Side-chain replacements in a nanobody against a molybdopterin synthase sulfur carrier subunit

The nanobody covered a patch of helix, loop and strand on the molybdopterin synthase sulfur carrier subunit from Panagrolaimidae, a surface that mixes nonpolar side chains with polar and charged ones.

Target sequence: MTFEVHILLFGSARELAGNDRIKINVKPQTTTAEIVHEISEKYPILKEIAPHCVLAVGERYRHHHERLFLESSTEIALIPPISGG

Starting nanobody: EVQLVESGGGLVQAGGSLRLSCAASGFSISTAIGYWYRQAPGKEREWVAAISTGGRAAYADSVKGRFTISRDNSKNTVYLQMNSLKPEDTAVYYCNVGIYRGGDDLEQYWGQGTQVTVSS

In silico complex, binder last:
């Protein structure tokens, strides 16, 4: 079973996508890596930066390859690294 | 009505170059993300390149350094310059544009495709 979630986009991700958010389909049990992969597959314009972004899920920053339990109300944000520092 | 028409495909020897064009009508590409995909016989369609509304490009690893995507908003056209072509680049190449219609739904429109054949 999959359901649709929104990913809030910030910084260069928002600029590349041309929108403040995107939609992907996810399973309730997934990983940060699987979410990044799905973003890259559905929105190839984000493919080069998405693996370098931090995911925030449920208002917490998540580690690479972290296991996640999602609901339709879960908020997800894709936060690119700050350049120039 | 949105229409995309690809052109520029053909037969070329390995190491050669081709420039594909994707002319859009029925909307302005200035607000769209441009894409090129390709599909070789017996394979799934794969993404090749993308260009943002602001002109930033992204490429599949297999084509980086050889292909360049560009856009000319005044001609309502997206291009794919393909250099150093290899037999594995043989495929039907499809133009795609993505447009947001109020909110977060990405609407995608496809062209009919243009054949690129690279002989050894």
């Amino acid at each position: 079973m999959t359901f649709e979630v929104h990913i809030l986009l910030f910084g260069s991700a928002r600029e590349l996508a041309g929108n403040d958010r995107i939609k992907i389909n996810v399973k309730p049990q997934t990983t940060t890596a699987e979410i990044v992969h799905e973003i890259s597959e559905k929105y190839p314009i984000l493919k080069e930066i998405a693996p370098h972004c931090v995911l925030a899920v449920g208002e917490r920053y998540r580690h690479h390859h972290e296991r996640l339990f999602l609901e339709s109300s879960t908020e997800i944000a894709l936060i690119p690294p700050i350049s120039g520092g | 009505e949105v229409q995309l028409v690809e052109s520029g495909g053909g037969l070329v020897q390995a190491g050669g170059s081709l420039r594909l064009s994707c002319a859009a009508s029925g909307f302005s590409i200035s607000t769209a993300i441009g894409y090129w995909y390709r599909q070789a016989p017996g394979k799934e369609r794969e993404w090749v390149a993308a260009i943002s509304t602001g002109g930033r490009a992204a490429y599949a690893d297999s084509v980086k350094g050889r292909f360049t995507i560009s856009r000319d908003n005044s001609k309502n056209t997206v291009y794919l310059q393909m250099n150093s072509l290899k037999p594995e680049d043989t495929a039907v190449y499809y133009c795609n544009v993505g447009i947001y219609r109020g909110g977060d739904d990405l609407e995608q429109y496809w062209g009919q495709g243009t054949q690129v054949t690279v002989s050894s």

On the target, the helical part comprised E15, L16, A17, K42, P44, I45, K47 and E48. Loops supplied G18, N19 and Y43, and strands supplied H6, R21, I22 and K23. Numbering runs sequentially along each chain and follows no antibody scheme. All structures and outcomes here were computed, and none was confirmed by experiment. Each mutant was made from the best design up to that point, called the reference, and compared with it.

The first mutant was A58V+L106Y. In the starting binder, A58 in CDR2 lay against target E48, and L106 in CDR3 against target Y43. The predicted effect was positive, and the mutant became the reference. Both new side chains kept the same partners. Valine adds nonpolar surface and tyrosine offers a ring to an aromatic neighbour, but this mutant alone could not show which mattered.

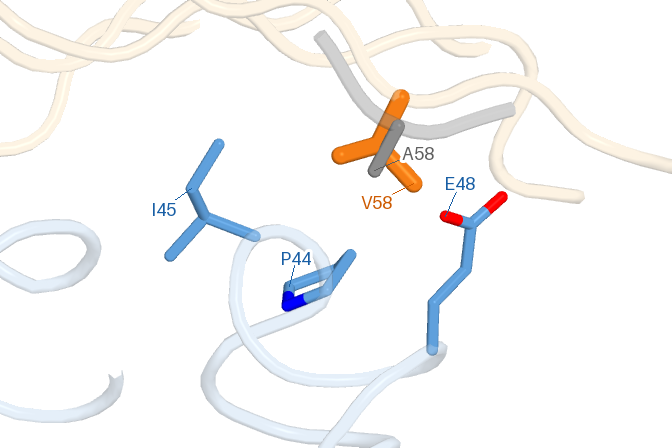
A58V near target P44, I45 and E48, with the old side chain in gray, the new one in orange and target residues in blue. Dashes in these pictures mark polar contacts in a single prediction; the discussion ignores those that don't recur across predictions.

Y106L put leucine back in place of the tyrosine resting on target Y43. The score was essentially unchanged, and the reference kept Y106. Leucine again met Y43, so either side chain seemed adequate there, which suggested that A58V had supplied most of the earlier gain.

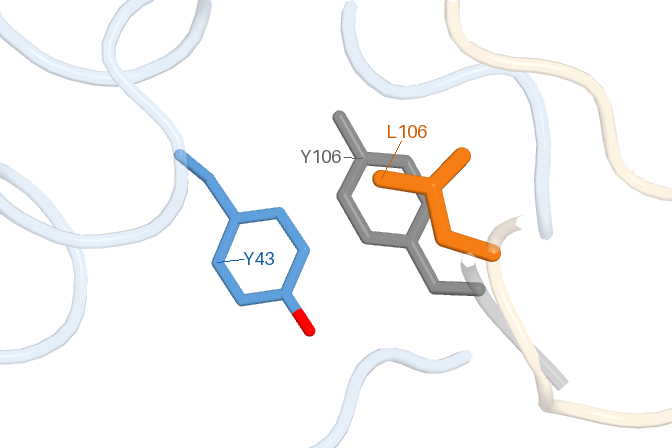
Y106L beside target Y43.

In CDR1, Y35W enlarged a ring that sat against target P44. This mutant scored far below the reference and could not be placed reliably on the target. Aromatic rings often pair well with proline, but the indole may have been too bulky for this spot.

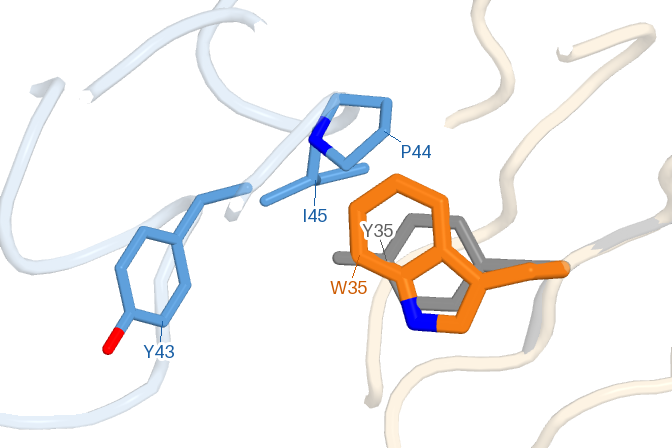
Y35W laid onto the earlier design's pose, with target Y43, P44 and I45.

Y106W made the same exchange at the CDR3 residue touching target Y43. The modelled interface deteriorated sharply. The tryptophan lay against target N19 instead of Y43, and the backbone hydrogen bond from binder G103 to N19 disappeared. The larger ring probably did not fit beside Y43 and disturbed the loop by settling elsewhere.

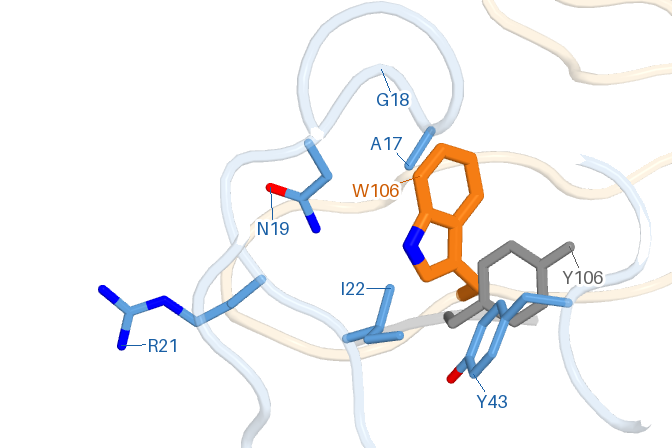
Y106W with target A17, G18, N19, R21, I22 and Y43.

A50W+Y100L changed the CDR2 alanine lying on target I45 and the CDR3 tyrosine lying on target N19. It was far inferior by the score, and no dependable binding arrangement emerged. Tryptophan could easily crowd I45 where a methyl group had sufficed, although losing the tyrosine ring may also have contributed.

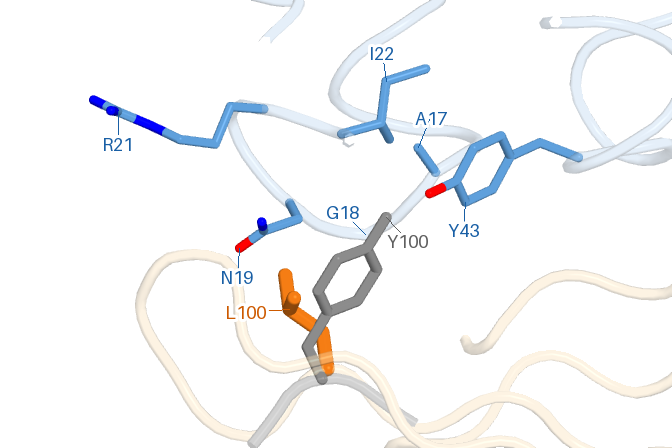
Y100L overlaid on the earlier design's pose, near target A17, G18, N19 and Y43.

A50V+D105Y paired a smaller enlargement against target I45 with replacement of a CDR3 aspartate that had no consistent partner in the reference. The predicted effect was strongly negative, and the binder's position was again uncertain. Even valine may have been too large at position 50, but removing a negative charge near the target's basic strand was another possible cause.

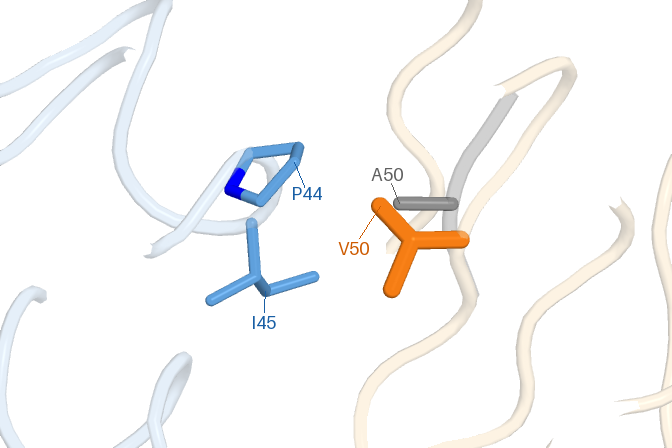
A50V next to target P44 and I45.

In R56I+D104P, the original CDR2 arginine touched target L16, while the CDR3 aspartate hydrogen-bonded to target H6 and lay against H6, R21 and K23. The mutant scored about level with the reference and was not carried forward. Isoleucine still covered L16. Proline lost the hydrogen bond but kept the other contacts, and both it and binder Y100 now reached target I22. Added nonpolar contact may have offset the lost polar interaction.

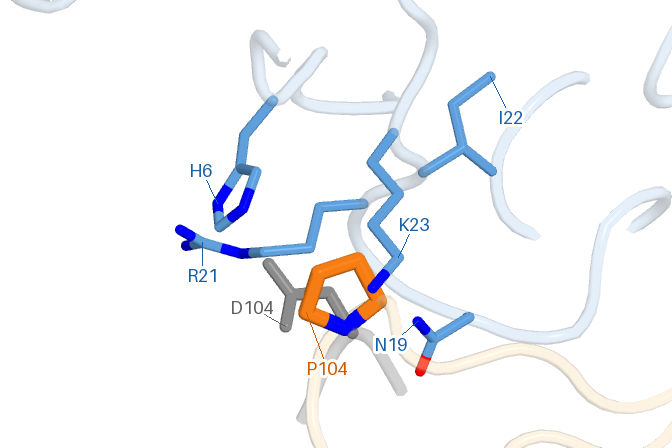
D104P among target H6, N19, R21, I22 and K23.

Y100Q+Y106Q exchanged the CDR3 rings on target N19 and Y43 for flexible amides. It scored below the reference. Binder Q100 stayed against N19 and formed a hydrogen bond to it, whereas Q106 had no lasting contact with the target. The new bond apparently did not make up for the lost ring surfaces, though the cost could not be assigned to either position.

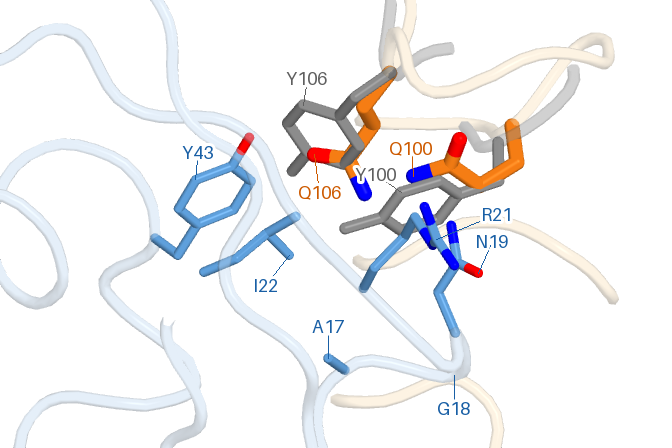
Y100Q+Y106Q with target A17, G18, N19, R21, I22 and Y43.

Y100L, this time alone, removed the ring that lay on target N19. The modelled interface deteriorated. Leucine only grazed target A17, G18 and N19, and binder G103 lost its backbone hydrogen bond to N19. The tyrosine therefore seemed both to cover this stretch and to steady CDR3. The decline was milder than with A50W+Y100L, which implicated A50W in that larger loss.

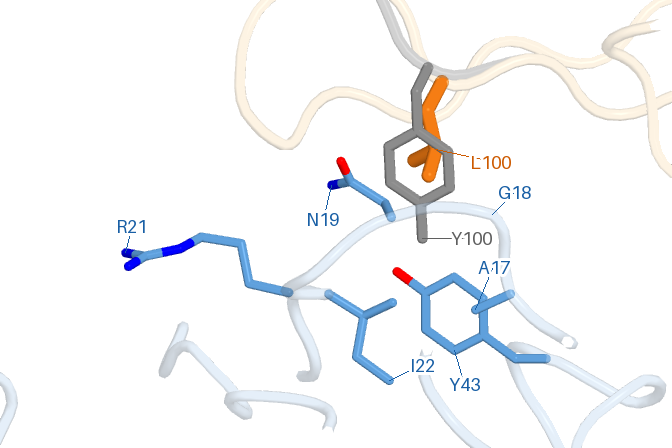
Y100L near target A17, G18, N19, R21, I22 and Y43.

Y100I+G103P replaced the same tyrosine together with the glycine whose backbone bonded to target N19. The result was inferior by the score. Binder I100 made its own backbone hydrogen bond to N19 and touched target N19, I22 and Y43, while the proline met target H6 and R21. However, binder D104 no longer lay against target R21 and K23. Proline restricts a backbone that glycine leaves free, so the loop may have been reshaped at the aspartate's expense, but the missing ring could equally have been responsible.

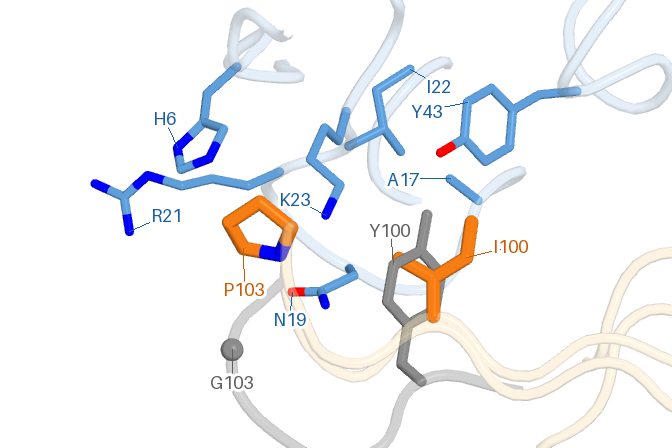
Y100I+G103P with target H6, A17, N19, R21, I22, K23 and Y43.

S52V put a branched nonpolar side chain in place of the CDR2 serine touching target I45. The predicted effect was strongly negative, with no trustworthy placement of the binder. Although valine suits isoleucine chemically, the site probably lacked room for it or depended on the serine hydroxyl.

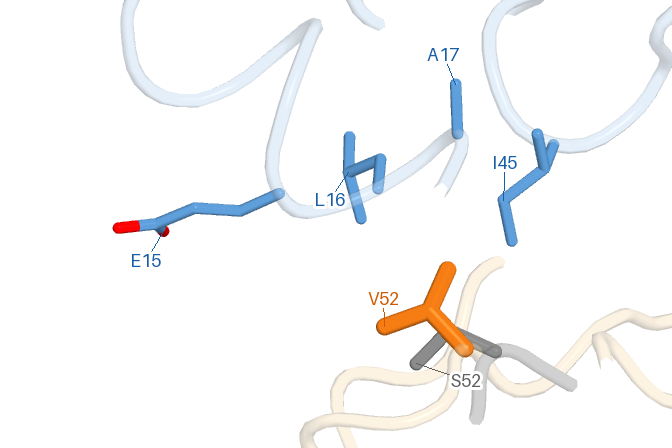
S52V near target E15, L16, A17 and I45.

I29V shortened a CDR1 residue that made no regular contact with the target. The mutant scored above the reference and took its place. Valine also stayed clear of the target, but binder Y100 gained a hydrogen bond to the backbone of target A17. The benefit was presumably indirect, perhaps through a shift in how CDR1 supported CDR3.

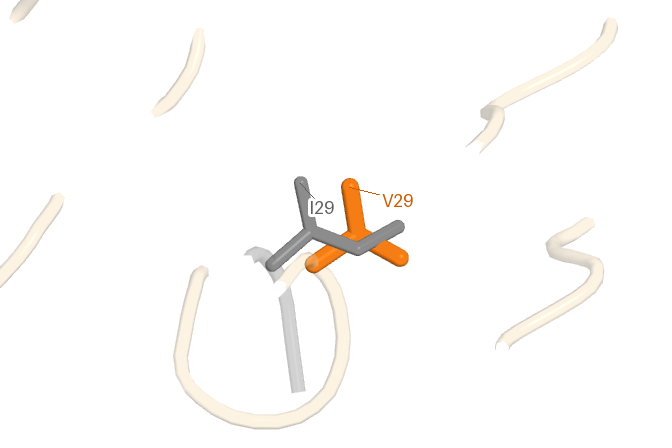
I29V, with no target residue close enough to be drawn.

T53I+G102S altered a CDR2 threonine that just brushed target G18 and a CDR3 glycine with no consistent target partner. The modelled interface improved, and both replacements entered the reference. Neither new side chain added contact, but CDR3 changed partners. The backbone hydrogen bond of binder G103 moved from target N19 to K23. Binder D104 traded its hydrogen bond to target H6 for one to N19 and left K23, while binder Y100 settled against target A17. This rearrangement plausibly explained the gain, although neither replacement was tested alone.

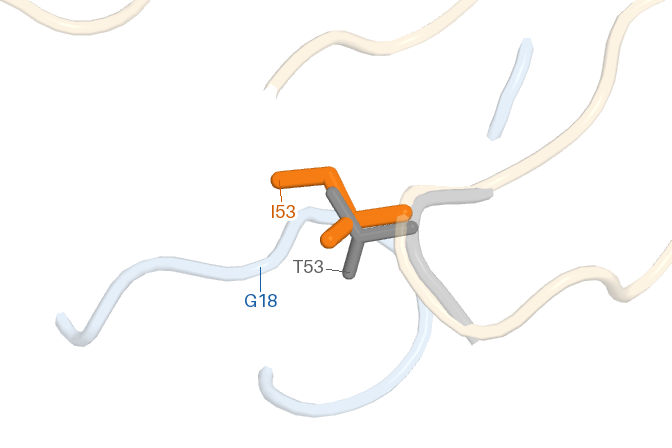
T53I beside target G18.

A50W+D104S changed the alanine on target I45 and the aspartate that now hydrogen-bonded to target N19 and formed a salt bridge with target R21. It scored far below the reference and yielded no reliable complex. The result fitted crowding at position 50, as with the earlier enlargements there, but serine also removed the charge that had paired with R21.

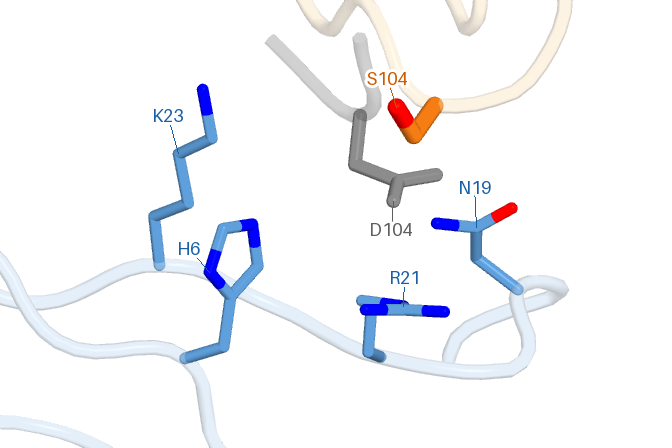
D104S laid onto the earlier design's pose, with target H6, N19, R21 and K23.

Y106M swapped the ring against target Y43 for a flexible nonpolar chain. The predicted effect was negative. Methionine still touched Y43, but binder G103 lost its backbone hydrogen bond to target K23. Since leucine had been tolerated in an earlier reference, a ring was perhaps less important than a shape that held the loop steady.

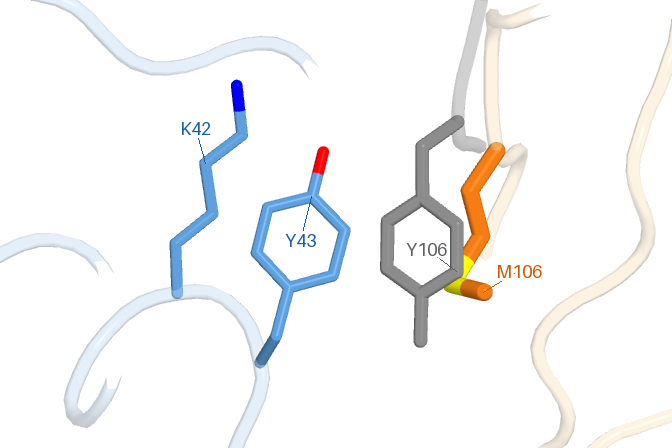
Y106M next to target K42 and Y43.

S52M lengthened the CDR2 side chain that now lay against both target L16 and I45. The modelled interface deteriorated greatly, leaving the binder's placement unresolved. Taken with S52V, this suggested that the position had little room for larger nonpolar side chains, whether branched or flexible.

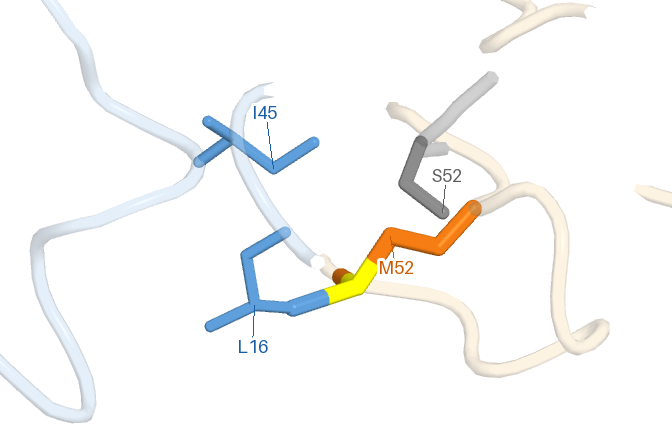
S52M with target L16 and I45.

The best design overall was I29V+T53I+A58V+G102S+L106Y. It was far superior to the start by the score, and its predicted interface was moderately confident.

Final nanobody: EVQLVESGGGLVQAGGSLRLSCAASGFSVSTAIGYWYRQAPGKEREWVAAISIGGRAVYADSVKGRFTISRDNSKNTVYLQMNSLKPEDTAVYYCNVGIYRSGDDYEQYWGQGTQVTVSS

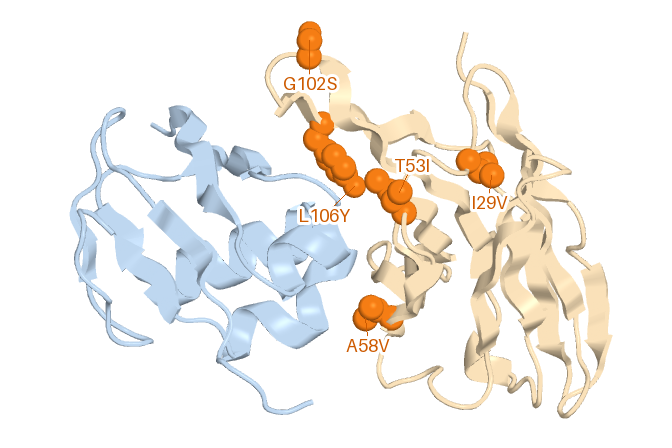
The whole final complex, with the target in pale blue, the binder in pale orange and the side chains that differ from the start as orange spheres.

The predictions favored a close fit over the target's nonpolar helical residues. Binder I33, A50 and S52 covered target I45, and binder Y35 and W47 lay on target P44. Small side chains were preferred at 50 and 52, although 50 was only changed alongside other positions, and tyrosine was preferred to tryptophan at 35. Nearby, binder R56 touched target L16 and binder K64 paired with target E48. Valine at 58 appeared helpful, though it was not among the final contacts.

Over the target's loops and strand, the predictions favored binder Y100 against target A17 and N19, and tyrosine, or possibly leucine, at 106 against target Y43. The best design kept a flexible G103 and set the acidic D104 and D105 opposite target R21 and K23, although proline at 104 had been tolerated in an earlier pairing. Modest replacements with little or no target contact, I29V and T53I+G102S, were also favored. The predictions argued against added bulk at 50 or 52, tryptophan at 35 or 106, methionine at 106, and loss of the tyrosine at 100.